Side-chain swaps in a minibinder against a BON domain-containing protein

The target was a BON domain-containing protein from Rhizobiaceae.

Target sequence: MVFKEGTFHGEVPEHFDGPHPALLETAVADALAAAGTIDPSDVAVTCEKGTVFLTGRVGSPEEIERAIAIAASVAGVKAVESKLSAG

Starting binder sequence: SRRKKILKVLKKVLKKHGIEAEFEEDEPPGPHMSVEVEPQREAARILEEDEEGRELLKKYGKVDVLATFNRNLKKYKRLN

A model of the two together, with the target as the first chain:
């Protein structure tokens, strides 16, 4: 078994067949906008190998945690890394 | 407090379903920088399947309940 992409054994990370990054980024961005619990105007979403990266700015620390929970709920997401700032 | 009420029910419901979770109620300011989605996914599924869990989600909203779970989680252990 090849351990190259930080995923589990047997599914071969080098040929990860999850959602294409652009589709996953769109799904997460749509989820953030649809949730109605954060202002996503200054949030950038990128995806690499199932990990979603959130960067930018939200209005409060509570919105950071909401953004993380929303992104983690999107199908195909394996991990969420946040560098969001509040204020 | 709202957080304390959410965590109390979370701990109770998760334990009912074989998960022992420990939470830190006095979490300093600052977000989690990295979150593994499996604990949140499992907790969300359990909350939606349990009557008391569904009431928690209805009362406080799924996003805020899961955000509280992620922010305050210290340990997550399956009881086998």
């Amino acid at each position: 078994m090849v351990f190259k992409e930080g995923t589990f054994h047997g599914e071969v990370p080098e040929h990860f067949d999850g959602p294409h990054p652009a589709l996953l980024e769109t799904a997460v961005a749509d989820a953030l906008a649809a949730a109605g619990t954060i202002d996503p105007s200054d949030v950038a979403v990128t995806c690499e190998k199932g990990t979603v990266f959130l960067t930018g700015r939200v209005g409060s620390p509570e919105e950071i945690e909401r953004a993380i929970a929303i992104a983690a709920s999107v199908a195909g997401v394996k991990a969420v890394e946040s560098k969001l700032s509040a204020g | 407090s709202r957080r304390k009420k959410i965590l109390k029910v979370l701990k109770k419901v998760l334990k009912k379903h074989g998960i022992e979770a420990e939470f830190e109620e006095d979490e300093p300011p600052g977000p989690h920088m990295s979150v593994e989605v499996e604990p949140q996914r499992e907790a969300a599924r359990i909350l939606e399947e349990d009557e008391e869990g569904r009431e928690l989600l209805k009362k406080y909203g799924k996003v805020d309940v899961l955000a509280t779970f992620n922010r305050n989680l210290k340990k997550y252990k399956r009881l086998n």

Every structure and outcome described here was predicted by computation, and none was measured.

1. The first variant made the swaps p.Ser34Val, p.Arg41Met and p.Asp64Asn in the starting binder, which served as the reference (the best design so far). Ser34 had grazed target Val80 and Glu81, Arg41 had hydrogen-bonded to the backbone of target Val77, and Asp64 had formed a salt bridge with target Arg66. Predicted affinity decreased sharply, and no reliable bound structure emerged. Methionine cannot donate arginine's hydrogen bond and asparagine lacks aspartate's charge, so either loss may have contributed.

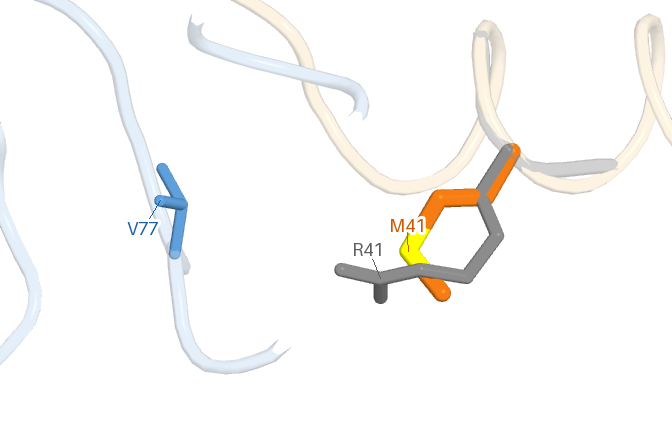
Binder swap p.Arg41Met near target Val77, with the variant overlaid on the earlier pose, the old side chain in gray, the new in orange and the target in blue. Each close-up shows one of several predicted models, with close polar atoms joined by dashes; the description keeps to bonds found in a majority of the models.

2. Next came p.Val37Tyr with p.Arg71Asn. Val37, in binder helix 2, had nestled against target Ala72, Val77, Lys78 and Ala79, pairing its backbone with Lys78, while Arg71 had packed and formed a salt bridge with target Glu65. The pair was predicted to destabilize the complex severely. The binder could not be placed with confidence, perhaps because tyrosine overfilled the valine site, the charge pair was lost, or both.

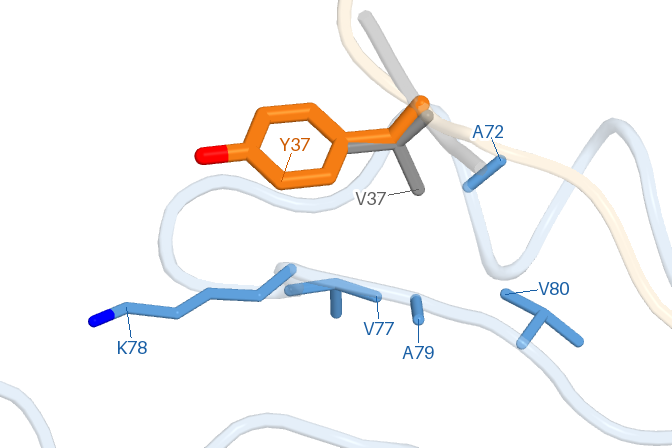
Binder swap p.Val37Tyr among target Ala72, Val77, Lys78, Ala79 and Val80.

3. The single swap p.Val63Arg changed a residue of binder helix 4 that had rested against target Arg66 and Ile70. It was predicted to impair binding greatly and gave no dependable pose. A long, positive side chain probably suited neither the nonpolar Ile70 nor the like charge of Arg66.

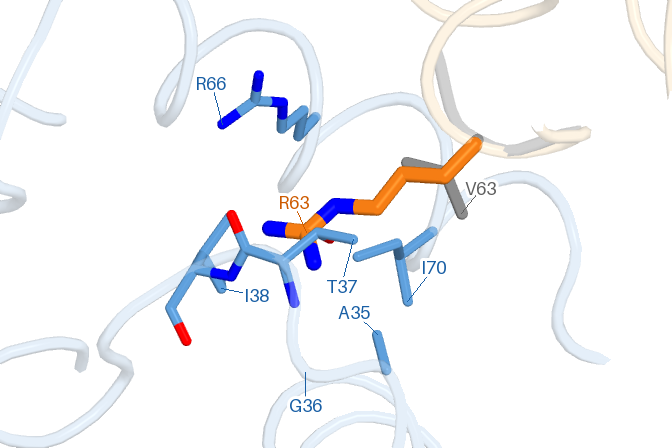
Binder swap p.Val63Arg near target Thr37, Arg66 and Ile70, with the variant overlaid on the earlier pose.

4. This variant combined p.Leu14Phe, p.Glu36Ser and p.Glu49Ser. Binder Leu14 and Glu49 had no lasting contact with the target, and Glu36, in strand 2, only brushed target Lys78 and Ala79. Predicted affinity was essentially unchanged, so the reference stayed. Ser36 made the same light contact and the other positions remained off the interface, which may explain the tolerance.

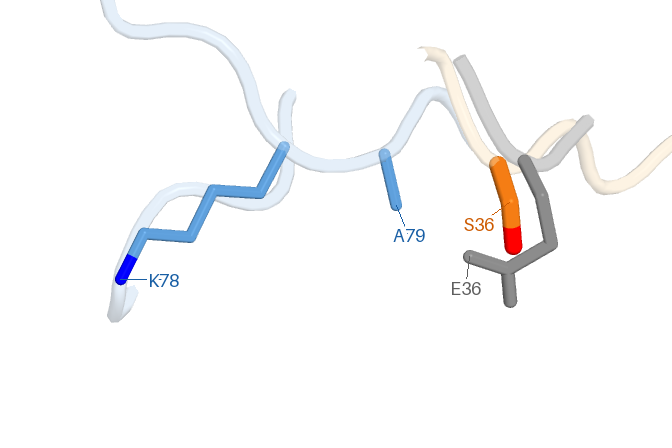
Binder swap p.Glu36Ser beside target Lys78 and Ala79.

5. In a binder loop, p.His32Ser replaced a histidine that had lightly touched target Ser82. Predicted affinity increased, and this variant became the reference. Ser32 made only glancing contact with target Ser82 and Lys83. A smaller residue may have let the loop settle more easily, but the contacts offered no clear explanation.

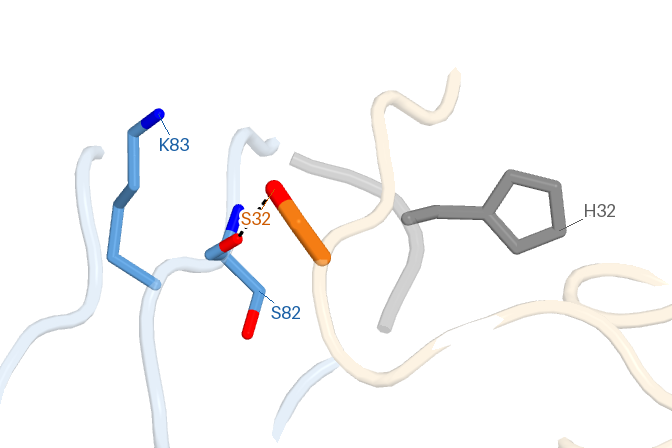
Binder swap p.His32Ser near target Ser82 and Lys83, with the old binder overlaid on the new pose.

6. With p.Val63Ala, the binder valine lying against target Arg66 and Ile70 was shortened. The complex was predicted to be strongly destabilized. Ala63 still reached Ile70 but no longer packed against Arg66. Taken with the arginine result, this suggested that the site needed a compact nonpolar group with enough bulk to span both target residues.

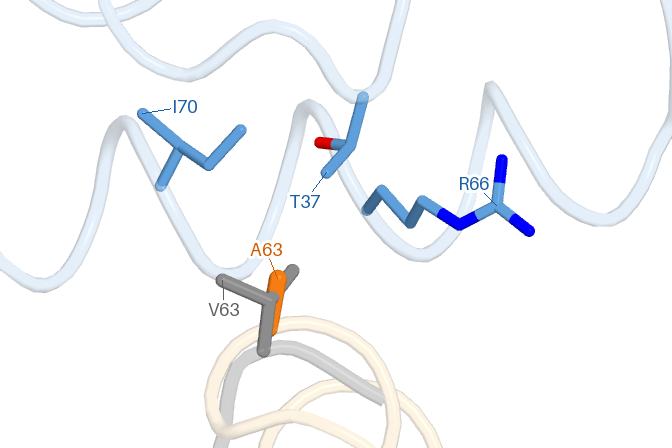
Binder swap p.Val63Ala with target Thr37, Arg66 and Ile70.

7. The swap p.Val35Tyr fell in binder strand 2, where valine had leaned on target Ile68 and paired its backbone with target Val80. Predicted affinity decreased. Tyr35 kept both interactions, so no lost contact accounted for the drop. Valine's preference for strands, or its more compact shape, may have mattered.

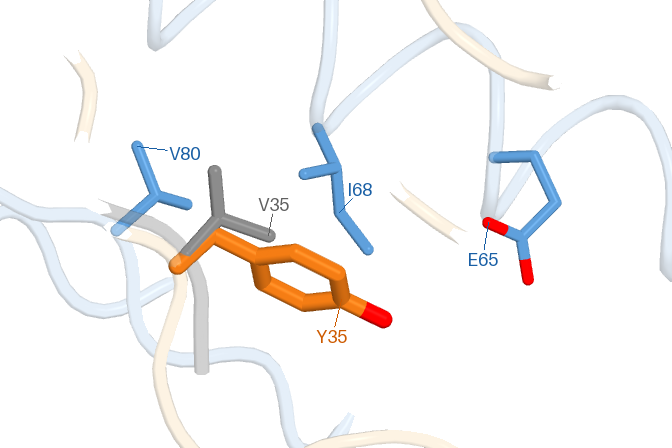
Binder swap p.Val35Tyr near target Glu65, Ile68 and Val80.

8. Here p.Gln40Tyr accompanied p.Val63Asn. Binder Gln40 had hydrogen-bonded to target Ser73 and the Ala69 backbone while touching Ala72, and binder Val63 had covered target Arg66 and Ile70. Together they were predicted to impair binding severely, and the binder's placement became uncertain. Tyrosine probably could not reproduce glutamine's bonding geometry, and asparagine put a polar group on a nonpolar patch, though their effects could not be separated.

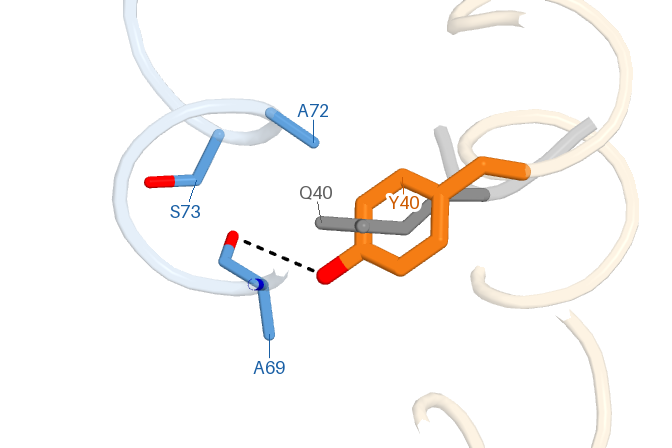
Binder swap p.Gln40Tyr facing target Ala69, Ala72 and Ser73.

9. The swaps p.Met33Tyr, p.Gln40Ser and p.Asp64Ser arrived together. Met33 had touched target Ile68 and paired backbones with target Ser82, Gln40 had engaged target Ala69, Ala72 and Ser73, and Asp64 had bridged to target Arg66. A large decrease in predicted affinity followed, with no trustworthy pose. Serine may have been too short to replace Gln40, and it lacked the charge of Asp64. The tyrosine's share was unknown.

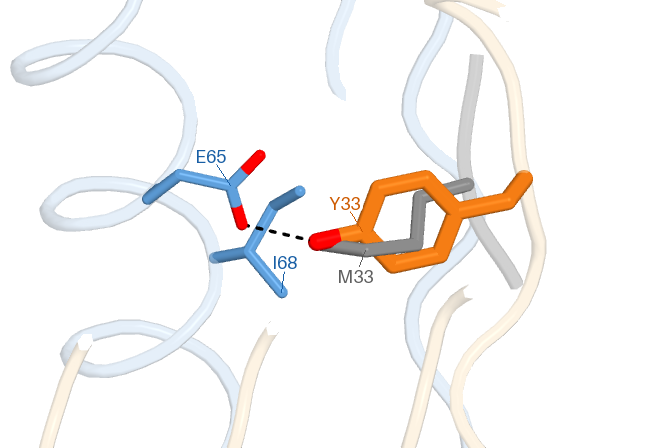
Binder swap p.Met33Tyr near target Glu65 and Ile68.

10. Another variant carried p.Ser34Lys, p.Asp64Gln and p.Leu66Trp. Ser34 had rested on target Glu81, Asp64 had paired with target Arg66, and Leu66 had skimmed target Ala69 and Ser73. These swaps were predicted to destabilize the complex greatly. Lys34 touched Glu81 without forming a salt bridge, Gln64 lost steady contact, and Trp66 only grazed Ala69. Binder Gln40 also lost its hydrogen bond to target Ser73. The missing polar interactions were a plausible cause.

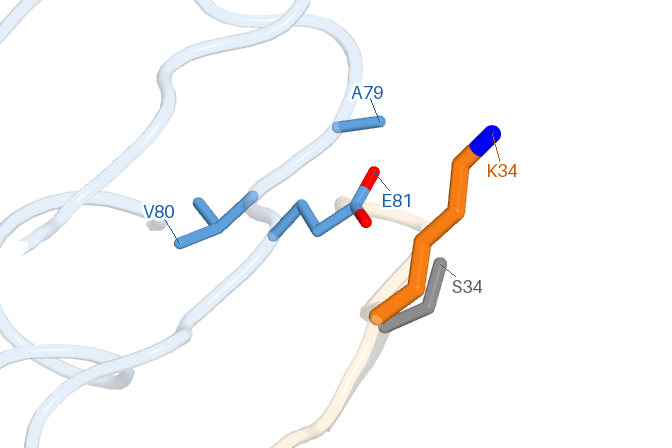
Binder swap p.Ser34Lys alongside target Ala79, Val80 and Glu81.

11. The next set was p.Ser34Arg, p.Val37Phe and p.Ala67His. Ser34 had contacted target Glu81, Val37 had sat among target Ala72, Val77, Lys78 and Ala79, and Ala67 had lain against target Glu65. Predicted affinity decreased steeply, and no convincing complex was modelled. Each swap enlarged an interface residue, making crowding a reasonable guess.

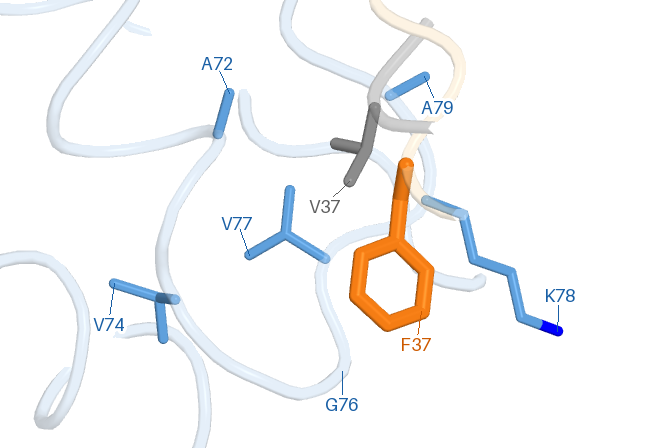
Binder swap p.Val37Phe among target Ala72, Val77, Lys78 and Ala79.

12. The swaps p.Lys4Arg and p.Glu36Pro changed a binder helix 1 lysine with no steady target contact and the glutamate that brushed target Lys78 and Ala79. They were predicted to stabilize the complex, and both entered the reference. Contacts at these positions stayed the same. Proline may have stiffened the backbone between binder Val35 and Val37, but its effect was not isolated.

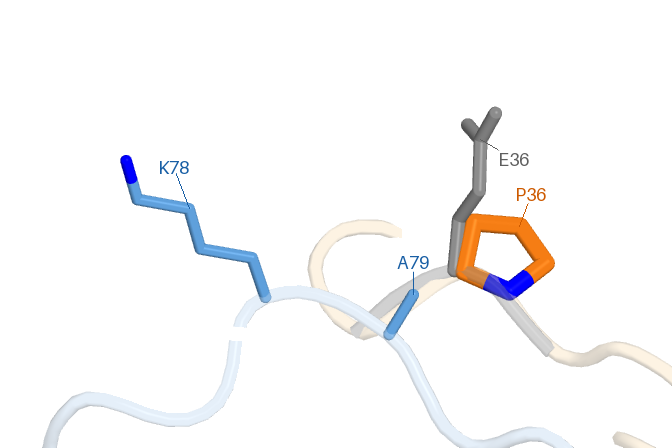
Binder swap p.Glu36Pro beside target Lys78 and Ala79.

13. This variant brought p.Met33Lys, p.Glu49Ser and p.Asn70His. Met33 had paired its backbone with target Ser82, Glu49 lay off the interface, and Asn70, in binder helix 4, had just reached target Ile68 and Ala69. The combination was predicted to improve binding and was carried forward whole. Lys33 kept the backbone bond, Ser49 stayed out of contact, and His70 packed against target Glu65, Ile68 and Ala69. Binder Arg41 also gained a hydrogen bond to the target Ala72 backbone. The ring's fuller packing was a plausible contributor, though it was never introduced alone.

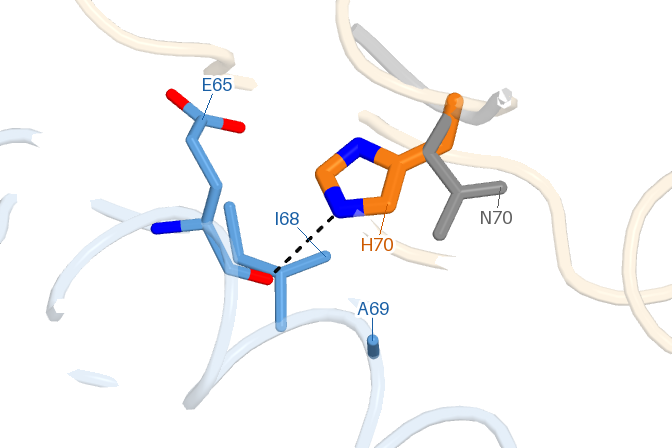
Binder swap p.Asn70His with target Glu65, Ile68 and Ala69.

14. The swap p.Ser32His restored the starting residue. In the current reference, binder Ser32 hydrogen-bonded to target Glu65 through both backbone and side chain. Predicted affinity decreased greatly. His32 kept a side-chain bond to Glu65, but the backbone bond disappeared, as did the bond from binder Ser34 to target Glu81. In line with variant 5, serine seemed to seat this stretch better.

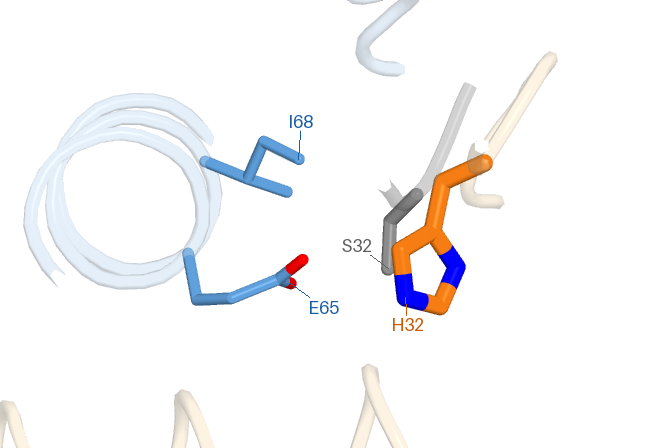
Binder swap p.Ser32His near target Glu65 and Ile68.

15. In binder helix 4, p.Ala67Leu replaced the alanine lying against target Glu65. This alone was predicted to impair binding severely, leaving no well-defined pose. The binder and target helices probably approached too closely here to admit leucine, which would also fit the histidine in variant 11.

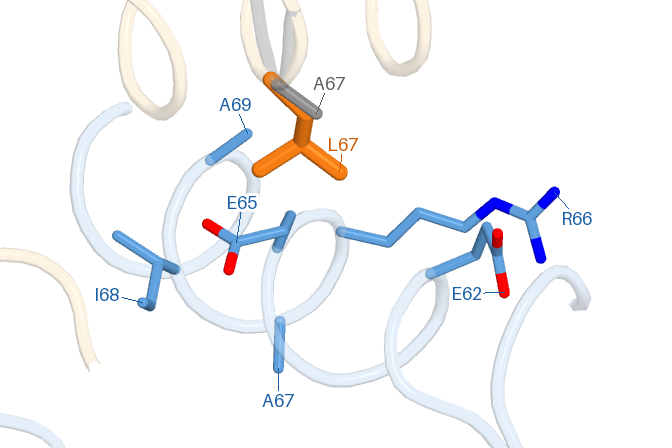
Binder swap p.Ala67Leu near target Glu62, Glu65, Arg66 and Ala69, with the variant overlaid on the earlier pose.

16. The swap p.Asp26Glu lengthened a binder loop residue that had no persistent target contact. It was predicted to destabilize the complex. Glu26 made no steady contact either, so the interface did not explain the result.

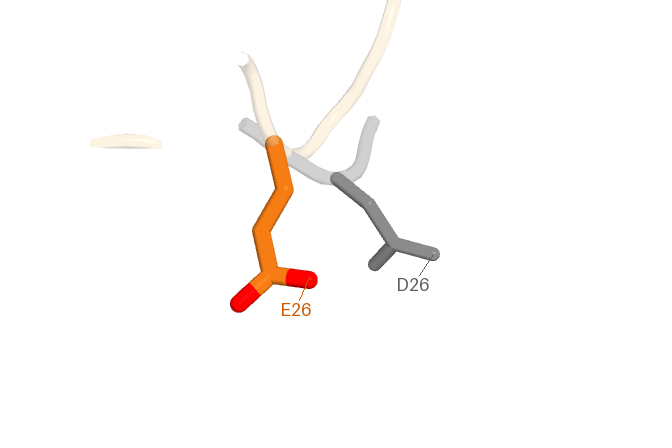
Binder swap p.Asp26Glu, with no target residue close enough to draw.

17. Next, p.Arg41Met was paired with p.His70Leu. Arg41 had hydrogen-bonded to the backbones of target Ala72 and Val77, and His70 had rested on target Glu65, Ile68 and Ala69. There was a sharp decrease in predicted affinity, and the binder found no reliable position. Both swaps removed hydrogen-bonding groups. Met41 had also appeared in variant 1, which cast suspicion on it without isolating it.

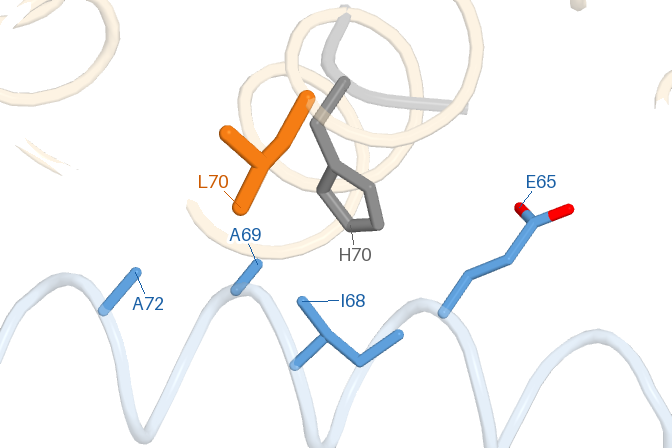
Binder swap p.His70Leu with target Glu65, Ile68, Ala69 and Ala72.

18. The swaps p.Ser34Asn and p.Arg71Glu changed the binder serine bonded to target Glu81 and the arginine that packed and formed a salt bridge with target Glu65. They were predicted to destabilize the complex heavily, and no credible pose resulted. Repulsion between binder Glu71 and target Glu65 was a likely factor, although Asn34 may have contributed.

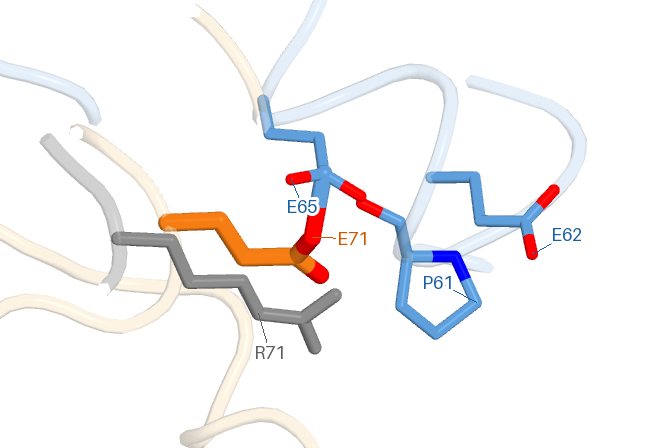
Binder swap p.Arg71Glu near target Pro61, Glu62 and Glu65.

19. This variant joined p.Asp26Glu to p.Thr68Ile in binder helix 4 and p.Tyr76Phe in strand 3. None of the old residues had steadily touched the target. Predicted affinity increased, and all three swaps were kept. The new residues also stayed off the interface, while binder Arg41 lost its bond to target Ala72 and binder Arg71 its salt bridge with target Glu65. The contacts therefore did not explain the gain. Since Glu26 alone had been unfavorable, the more hydrophobic Ile68 and Phe76 may have helped through the binder's own fold.

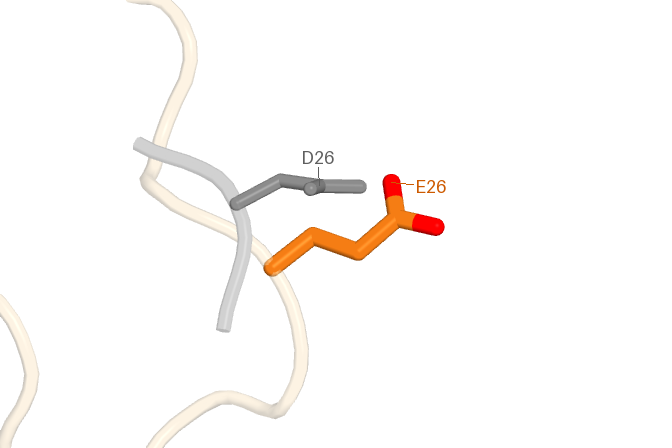
The binder's p.Asp26Glu swap, with no target residue near enough to be shown.

Variant 19 was the best design overall, with predicted affinity far above that of the start. It carried p.Lys4Arg, p.Asp26Glu, p.His32Ser, p.Met33Lys, p.Glu36Pro, p.Glu49Ser, p.Thr68Ile, p.Asn70His and p.Tyr76Phe.

Final binder sequence: SRRRKILKVLKKVLKKHGIEAEFEEEEPPGPSKSVPVEPQREAARILESDEEGRELLKKYGKVDVLAIFHRNLKKFKRLN

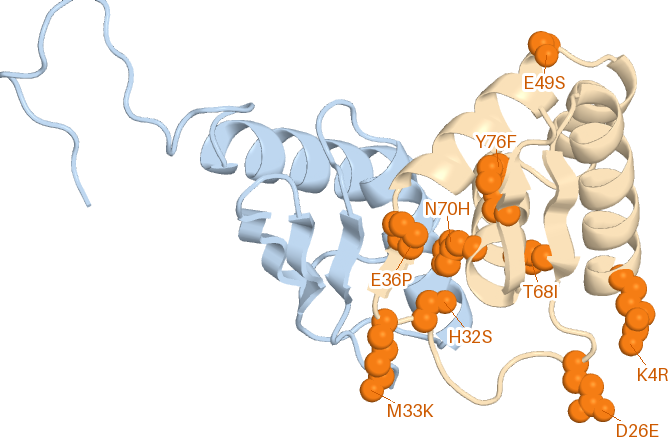
The final complex, with the target in pale blue, the binder in pale orange and side chains that differ from the start as orange spheres.

Against this target, the predictions favored a binder that paired with a strand edge while covering the neighboring helix. Binder Lys33, Val35 and Val37 made backbone hydrogen bonds to target Ser82, Val80 and Lys78, respectively. Compact valines suited binder positions 35 and 37, and serine suited position 32, where it bonded to target Glu65. Binder Ser34, Gln40 and Arg41 supplied hydrogen bonds, although they were only ever swapped alongside other residues.

On the target helix, the predictions favored a branched nonpolar side chain at binder position 63, against target Arg66 and Ile70, and a very small one at 67. The best design also kept acidic Asp64 opposite target Arg66. Its His70 covered target Ile68 and Ala69 and bonded to target Glu65, against which binder Arg71 still packed without a salt bridge.

The clearest things to avoid, from single binder swaps, were histidine at 32, tyrosine at 35, alanine or arginine at 63, and leucine at 67. Combined swaps also argued against aromatics at 37, loss of the long polar side chains at 40 and 41, a neutral residue at 64, and an acid at 71. Swaps away from the interface could move predicted affinity either way and had to be judged in context.